The binder covered a surface of helices and loops on an ADP-ribosyltransferase domain-containing protein from Pseudomonas, where charged side chains lay among aromatic and aliphatic ones. All structures and changes in binding described here were predicted by computation, not measured.

Target sequence: MDPHRFTAIEIEGQTCFISRRANMFGHSRLYRPNPMDATQLVHEQEFALRTTSGAWKTVGKQIPRLSQPAIRNAQAHLTSLTTAWPASLEEASSAERLKFEADYLALSKASNAESFSEIAAYTEGGSAAINPVLRNGMRNATTSRFLRQFYKLKPWHGTAFRSTYVSSEGVACLEREIGAVFTDNGVQSASVSRANASRWSQDGFVSSNANSENHPVFFIFAPNVPKKNMFTGFLGDHVAIPPETRVQLGATTRVNGQLFAWFDAPERLVDQTYDLYTGAQEFWV

Starting binder, a 63-residue minibinder with three helices: MDIDDLTDKQIDEIVDAFFRLRESDDGIDAFEAAAKEYGLSEEDFFDLSEDVMKEWIENELYA

The two are predicted to dock like this:
């Protein structure tokens, strides 16, 4: 146990631990010793508050939701996008597309393979050595080398599209939990081109990961969701969302049976999220 | 350098540099300048900044 990070307190006669600082609401993350290994602390979605009497008590949090005006705005936006879906080619303006292409060309012209070798490896199948580790909440030498190069990529501020697969429970969560915050601990590849994202799923790259318990979905990530221009990828349209990015579900709809989900950056930090693919509640920041 | 050696002002500076690295057009240059100011390699500064960011987010949400 690291005493520099934790303070021991008592709640109902039991020793518990809180992080060193309270948040701006006076709540502290509550940790309990792991019953299988008392040298480990476990956080199970509990917080502690010091009462006016000086005693500590537990408090819980609900998963935060968007305001009703924000939900209505997101629903209207998704309806507009999907109403024009067959006719709409790009969400990015011509100026945004030109900037993306200029940044891509400049970086690929100025770079040598050693400067961004981990990015090239990632796009050529190396994601299999990266994302499982990140999605398990871990770091190793390979992921650290990748992330250090990844964060040197130029940001991109347009809408991006991602075809992927979500479990039956994940689909139910997406349709039920409008306004909730979702996360993927890994790096999410996406495309600045809706058409290319759709082709990825139909050309089998995404569907080779499908099974009878996974459902195709189409994610739309609004401009405020952080993205990096990967400047690689054989379609020239690759962007990626950094690991552990929180996204707030604004709307869902179905077009010809396919589920579409629109996400924006969250209005505020939240600690409780749903897993983007399974709908499992995750504790994280 | 260890997260426990940092002042609150240094934590705020590192958090700002990391948010800008993640999201802003000038973030790469700002982050490299910050690493130099702290006397760290970019690799060591990045590793420090990831630890600082995780602690800062936890403190903003929970502590």
């Amino acid at each position: 146990m690291d005493p520099h990070r934790f303070t021991a307190i008592e709640i109902e006669g039991q020793t518990c631990f809180i992080s060193r600082r309270a948040n701006m609401f006076g709540h502290s993350r509550l940790y309990r010793p792991n019953p299988m290994d008392a040298t480990q602390l476990v956080h199970e979605q509990e917080f502690a508050l010091r009462t006016t009497s000086g005693a500590w008590k537990t408090v819980g949090k609900q998963i935060p939701r968007l305001s009703q005006p924000a939900i209505r705005n997101a629903q209207a936006h998704l309806t507009s996008l999907t109403t024009a879906w067959p006719a709409s080619l790009e969400e990015a303006s011509s100026a945004e597309r030109l900037k993306f292409e200029a940044d891509y060309l400049a970086l690929s012209k100025a770079s040598n393979a050693e400067s961004f070798s981990e990015i090239a490896a990632y796009t050529e199948g190396g994601s299999a050595a990266i994302n499982p580790v990140l999605r398990n909440g871990m770091r190793n030498a390979t992921t650290s080398r990748f992330l250090r190069q990844f964060y040197k990529l130029k940001p991109w501020h347009g809408t991006a599209f991602r075809s992927t697969y979500v479990s039956s429970e994940g689909v139910a969560c997406l349709e039920r939990e409008i306004g909730a915050v979702f996360t993927d601990n890994g790096v999410q590849s996406a495309s600045v081109s809706r058409a290319n994202a759709s082709r990825w799923s139909q050309d089998g790259f995404v569907s080779s990961n499908a099974n009878s318990e996974n459902h195709p979905v189409f994610f739309i990530f609004a401009p405020n969701v952080p993205k990096k221009n990967m400047f690689t990828g054989f379609l020239g349209d690759h962007v990626a969302i950094p690991p552990e990015t929180r996204v707030q579900l604004g709307a869902t709809t179905r077009v010809n049976g396919q589920l579409f989900a629109w996400f924006d950056a969250p209005e505020r930090l939240v600690d409780q999220t749903y897993d983007l693919y399974t709908g499992a509640q995750e504790f994280w920041v | 350098m260890d997260i426990d050696d940092l002042t609150d002002k240094q934590i705020d500076e590192i958090v700002d540099a990391f948010f800008r690295l993640r999201e802003s057009d000038d973030g790469i240059d700002a982050f490299e300048a910050a690493a130099k100011e702290y006397g760290l390699s970019e690799e060591d500064f990045f590793d420090l900044s990831e630890d600082v960011m995780k602690e800062w987010i936890e403190n903003e949400l929970y502590a």

## Design 1: Asn59Asp

The binder's Asn59, in helix 3, only grazed target Ser19, Arg21 and Asn23. With Asp there, the design ranked about the same, and the starting binder was kept. Asp59 brushed target Ser19, Arg21 and Arg29, probably too loosely for its charge to matter.

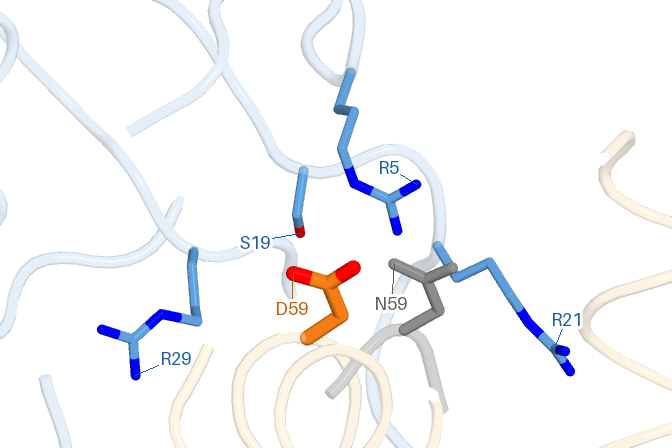
Asn59Asp near target Ser19, Arg21 and Arg29, with the old side chain gray, the new one orange and target residues blue. These views use one predicted model apiece and draw its polar contacts as dashes; the description keeps to bonds found in a majority of the models.

## Design 2: Phe46Asp/Leu61Gln

In binder helix 3, Phe46 lay against target Leu147, Arg148 and Tyr151, and Leu61 against target Val270 and Asp271. Replacing both was predicted to weaken binding greatly. No reliable pose emerged. Polar groups at two hydrophobic contacts were the likely cause, though their shares could not be separated.

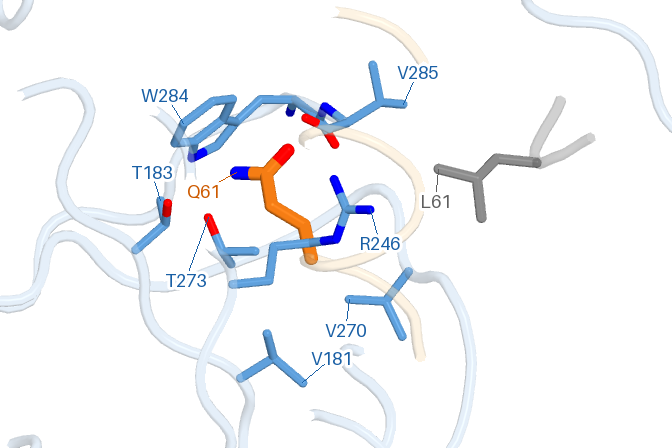
Leu61Gln overlaid on the earlier pose, near target Val270, Trp284 and Val285.

## Design 3: Ile28Arg/Phe46Met

Ile28, in binder helix 2, rested on target Lys152, next to the patch covered by Phe46. This pair of edits ranked far lower. The binder could not be placed with confidence. Arg may have repelled the lysine, or Met may have been a poor substitute for the ring.

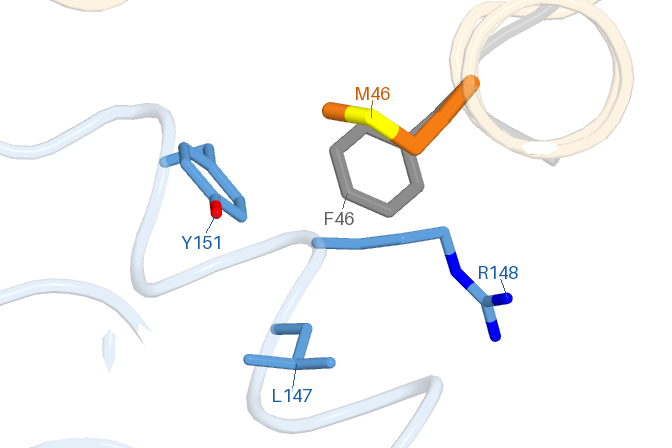
Phe46Met overlaid on the earlier pose, with target Leu147, Arg148 and Tyr151.

## Design 4: Glu58Ile

Glu58, in binder helix 3, touched target Arg29 and Val285. Computed binding went up with Ile, and the edit was carried forward. The binder shifted, bringing Ile58 against target Phe47 and breaking the salt bridge from binder Asp8 to target Arg21. A nonpolar side chain probably suited these partly hydrophobic surroundings better than a carboxylate.

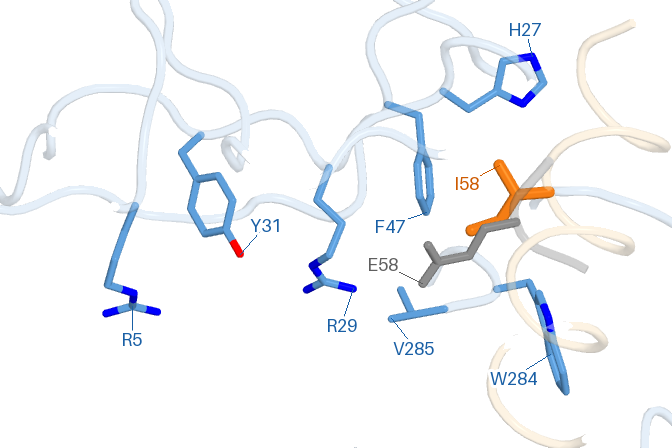
Glu58Ile among target Arg29, Phe47, Trp284 and Val285.

## Design 5: Tyr62Leu

Near the end of binder helix 3, Tyr62 now leaned on target Asp271. The Leu variant ranked higher and became the best design so far. In a shifted pose, Leu62 met target Phe47 and Val285, while binder Leu61 gained target Val285 and binder Ile57 moved from target Trp284 to Leu269. The smaller side chain may have let the helix settle onto these hydrophobic residues.

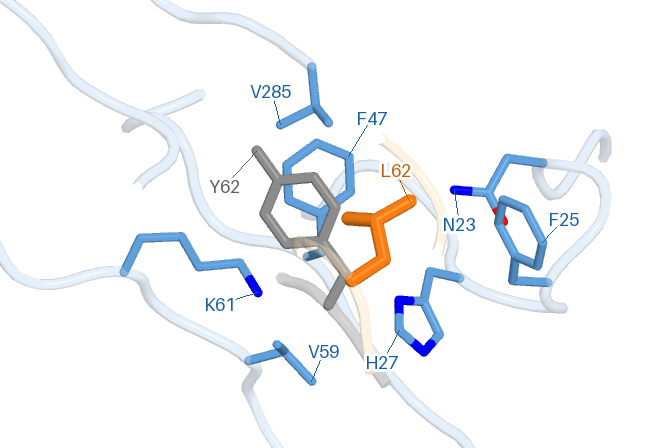
Tyr62Leu near target His27, Phe47 and Val285.

## Design 6: Ile28Val/Glu60Gln

Binder Ile28 sat against target Lys152, while Glu60 in helix 3 hardly reached target Leu269. Together the edits were predicted to strengthen binding, and both were kept. Val28 retained the lysine contact, and Gln60 packed against Leu269, perhaps more easily without a charge. Binder Arg22 also gained packing on target Pro226 and a backbone hydrogen bond to target Lys228. Neither edit could be credited alone.

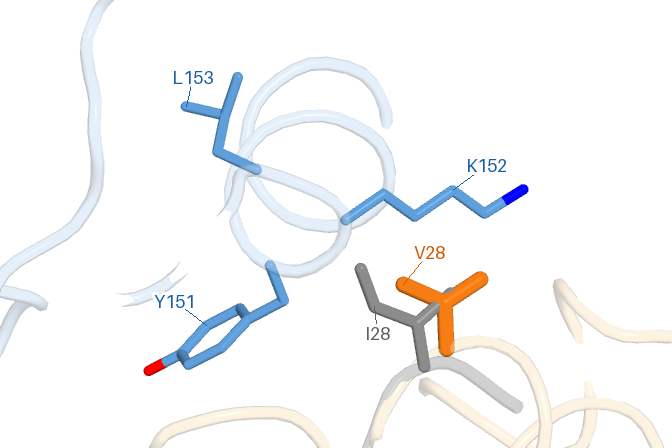
Ile28Val beside target Tyr151, Lys152 and Leu153.

## Design 7: Gln60Trp/Leu61Gln

Both binder positions touched target Leu269, and Leu61 also covered target Val270, Asp271 and Val285. Computed binding fell sharply. Trp60 stayed on Leu269, but the pose changed and Gln61 moved to target His27 and Phe47, with a backbone hydrogen bond to target Asn23. Losing the leucine's packing was a plausible cause, though the bulk of Trp may have contributed.

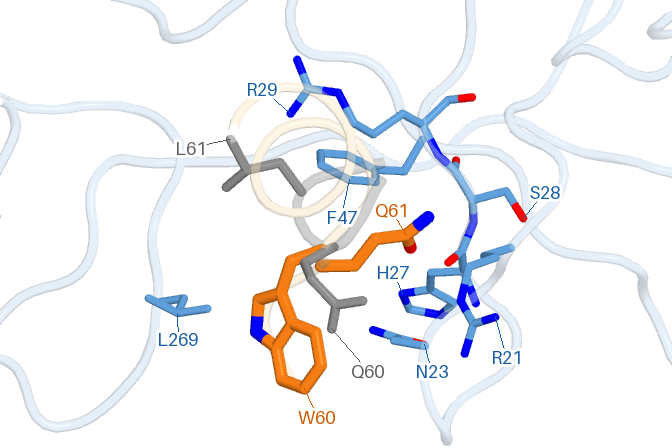
Gln60Trp/Leu61Gln near target Asn23, His27, Phe47 and Leu269, with the old binder overlaid on the new pose.

## Design 8: Glu23Ile/Glu50Lys

Glu23, in binder helix 1, made a backbone hydrogen bond with target His157, and Glu50 in helix 3 formed a salt bridge with target Arg139. The double edit ranked far below the best design so far. Its pose was uncertain. Lys50 would have faced a like charge, a likely penalty that could not be separated from the effect of Ile23.

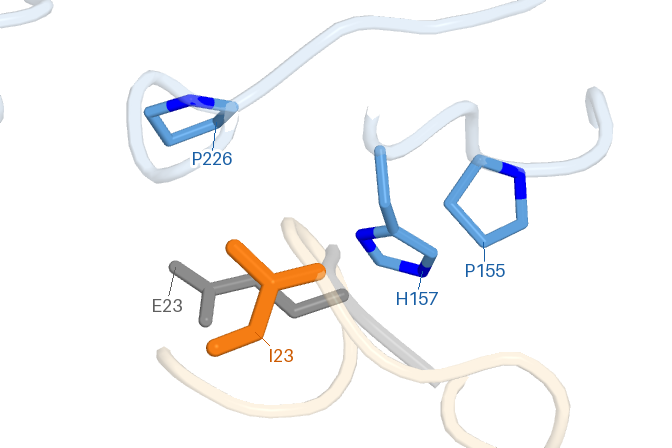
Glu23Ile near target Pro155, His157 and Pro226.

## Design 9: Phe46Met

Binder Phe46, in contact with target Leu147, Arg148 and Tyr151, was now changed alone. Met was predicted to weaken binding substantially. It held Arg148 and Tyr151 but lost Leu147, and the binder moved. Hydrophobicity alone seemed insufficient here; a broad, rigid ring probably filled the site better.

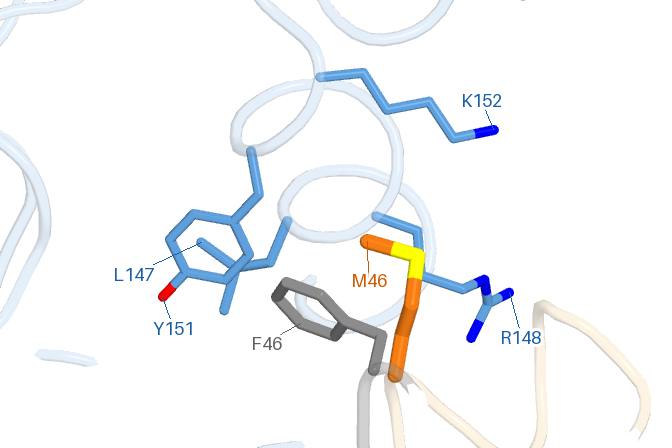
Phe46Met against target Leu147, Arg148, Tyr151 and Lys152.

## Design 10: Leu62Tyr

Binder Leu62, by now against target Asn23, His27 and Val285, was returned to Tyr. Computed binding went down. Tyr62 touched target Arg29, Asp271 and Val285 and hydrogen-bonded to the backbone of target Trp284. However, the pose shifted and binder Leu61 lost Val285, suggesting that the ring gained its contacts at a neighbor's expense.

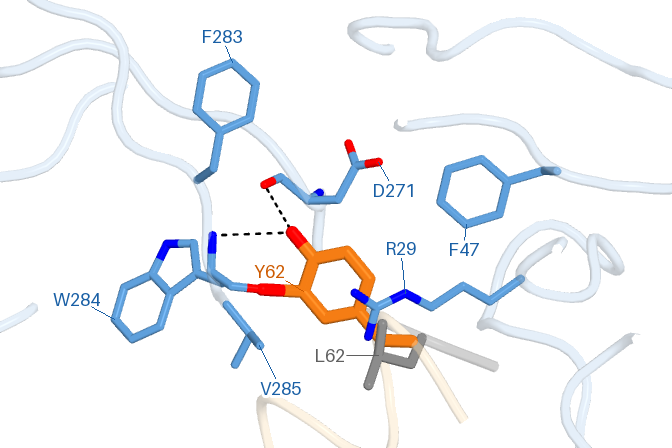
Leu62Tyr near target Arg29, Asp271, Trp284 and Val285, with the old binder overlaid on the new pose.

## Design 11: Ile57Val

Ile57, in binder helix 3, packed against target Leu269. Shortening it by one carbon made the design rank much lower. Val57 still reached Leu269, but the binder shifted and its Gln60 lost that residue. The extra carbon may have helped seat the helix, though the contacts only partly explained so large a drop.

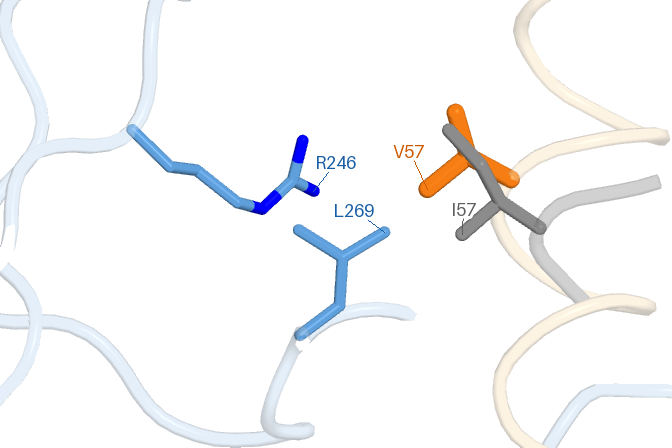
Ile57Val beside target Arg246 and Leu269.

## Design 12: Ile58Tyr/Asn59Asp

At this stage, binder Ile58 touched target Val285 and binder Asn59 touched target Asn23. The two edits brought computed binding down steeply. Tyr58 lay on target Trp284 and Asp59 on target Arg21, while binder Leu61 exchanged Val285 for Trp284. The bulky Tyr was the likelier cause, since Asn59Asp had been neutral, although only in the starting binder.

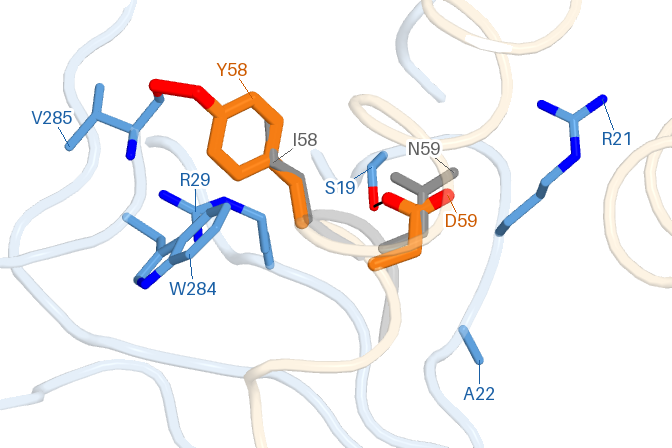
Ile58Tyr/Asn59Asp near target Arg21, Trp284 and Val285, with the old binder overlaid on the new pose.

## Design 13: Lys54Asn

Lys54, in binder helix 3, formed a salt bridge with target Glu244 while lying near the like charge of target Arg139. With Asn, the design ranked far lower. The short, neutral side chain scarcely reached Glu244, and binder Asp25 lost its salt bridge to target Lys99. The lysine's attraction apparently outweighed the nearby repulsion.

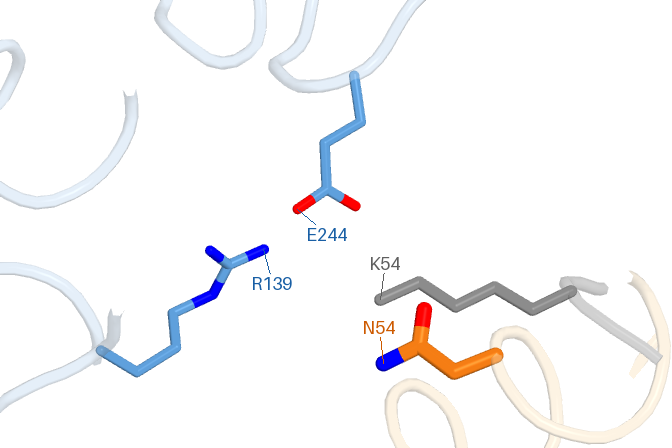
Lys54Asn with target Arg139 and Glu244.

## Design 14: Arg20Ala/Leu62Tyr

Arg20, in binder helix 1, had no lasting contact with the target, whereas Leu62 touched target Asn23, His27 and Val285. This combination was predicted to weaken binding greatly. The pose changed, putting Tyr62 against target His27, Phe47, Val59 and Lys61, and binder Leu61 again lost Val285. The drop exceeded that for Leu62Tyr alone, but Ala20 also made no lasting contact, leaving its part unexplained.

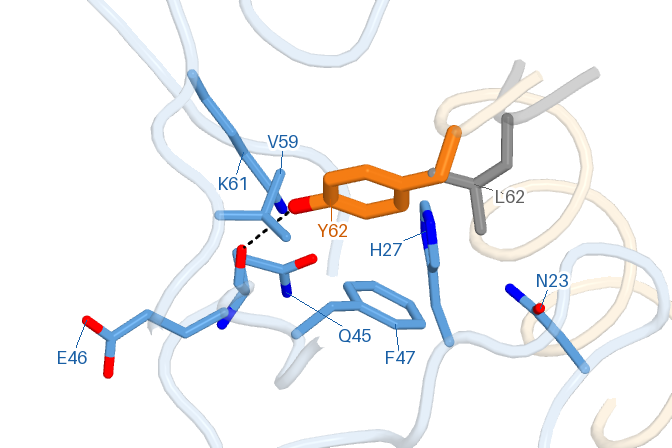
Leu62Tyr near target His27, Phe47, Val59 and Lys61.

## Design 15: Leu21Met

Leu21, in binder helix 1, rested on target Tyr151 and made a backbone hydrogen bond with target Lys228. The Met variant ranked lower. It kept both interactions, although binder Lys54 lost its salt bridge to target Glu244. The local contacts offered no clear reason; branched Leu may have fitted the ring more snugly.

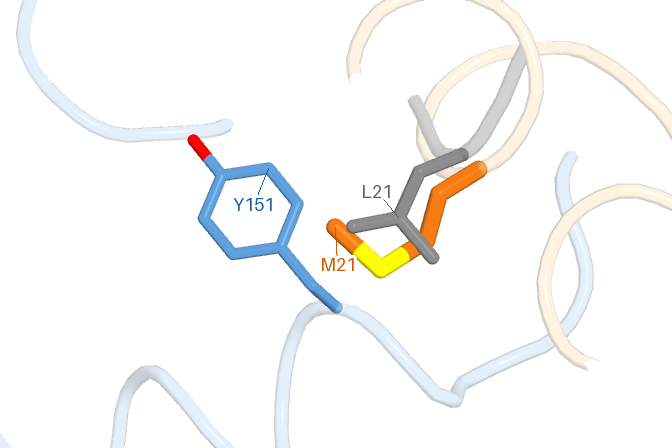
Leu21Met against target Tyr151.

## Design 16: Ile58Glu

Binder Ile58, on target Val285, was returned to the original Glu. Computed binding dropped by a wide margin. Glu58 only skimmed target Trp284 and Val285, and the displaced binder lost helix 1 contacts with target Pro226 and His157. This again suggested that the site favored a compact nonpolar side chain.

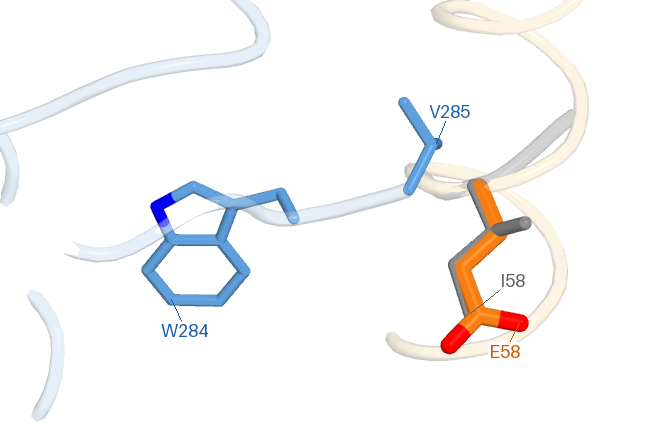
Ile58Glu near target Trp284 and Val285, with the old binder overlaid on the new pose.

## Design 17: Leu61Phe

Binder Leu61 spanned target Leu269, Val270, Asp271 and Val285. Phe in its place was predicted to weaken binding severely. The ring kept the other contacts but lost Val285, and the pose shifted. The site probably selected for shape as well as hydrophobicity.

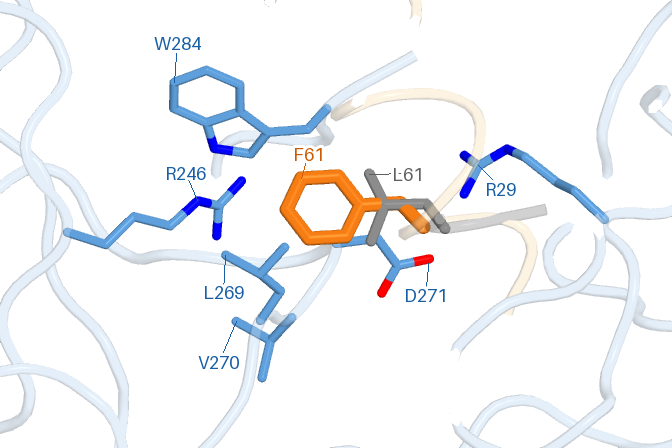
Leu61Phe near target Leu269, Val270 and Asp271, with the old binder overlaid on the new pose.

## The final design and the target's preferences

The best overall was design 6, carrying Ile28Val/Glu58Ile/Glu60Gln/Tyr62Leu. It ranked far higher than the starting binder, and its interface was predicted with confidence.

Final sequence: MDIDDLTDKQIDEIVDAFFRLRESDDGVDAFEAAAKEYGLSEEDFFDLSEDVMKEWIINQLLA

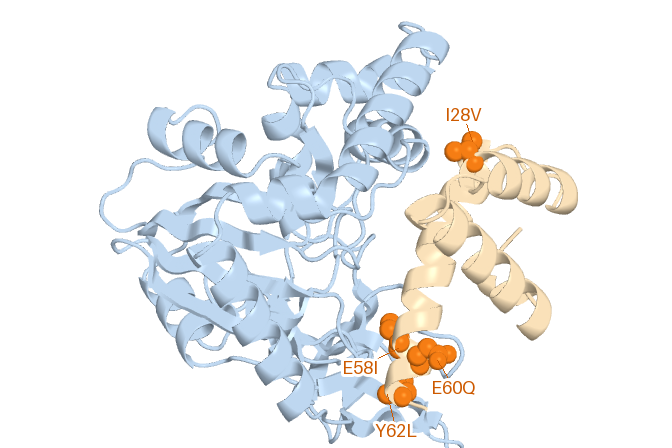
The final complex, with the target pale blue, the binder pale orange and side chains that differ from the start as orange spheres.

The predictions favored a binder that covered two hydrophobic patches. Around target Leu147, Arg148 and Tyr151, they preferred an aromatic Phe at binder position 46 and Leu at 21, with Phe18 and Arg22 also resting on the tyrosine. Across target Leu269, Val270 and Val285, they preferred branched aliphatic binder residues: Ile57, Ile58, Leu61 and Leu62. Binder Val28 and Gln60 were favored as a pair.

Charge pairing completed the modelled interface. Binder Lys54 faced target Glu244, while binder Asp25, Glu42, Asp47 and Glu50 met target Lys99, Lys152, Arg148 and Arg139, respectively. Of these, only Lys54 was edited alone.

The predictions argued against Met at binder position 21 or 46, a shorter side chain at 57, an acid at 58, aromatic rings at 61 or 62, and removing the long basic side chain at 54. Less certainly, because these edits came in pairs, they also disfavored Tyr at 58, polar residues at 46 or 61, and positive charges at 28 or 50.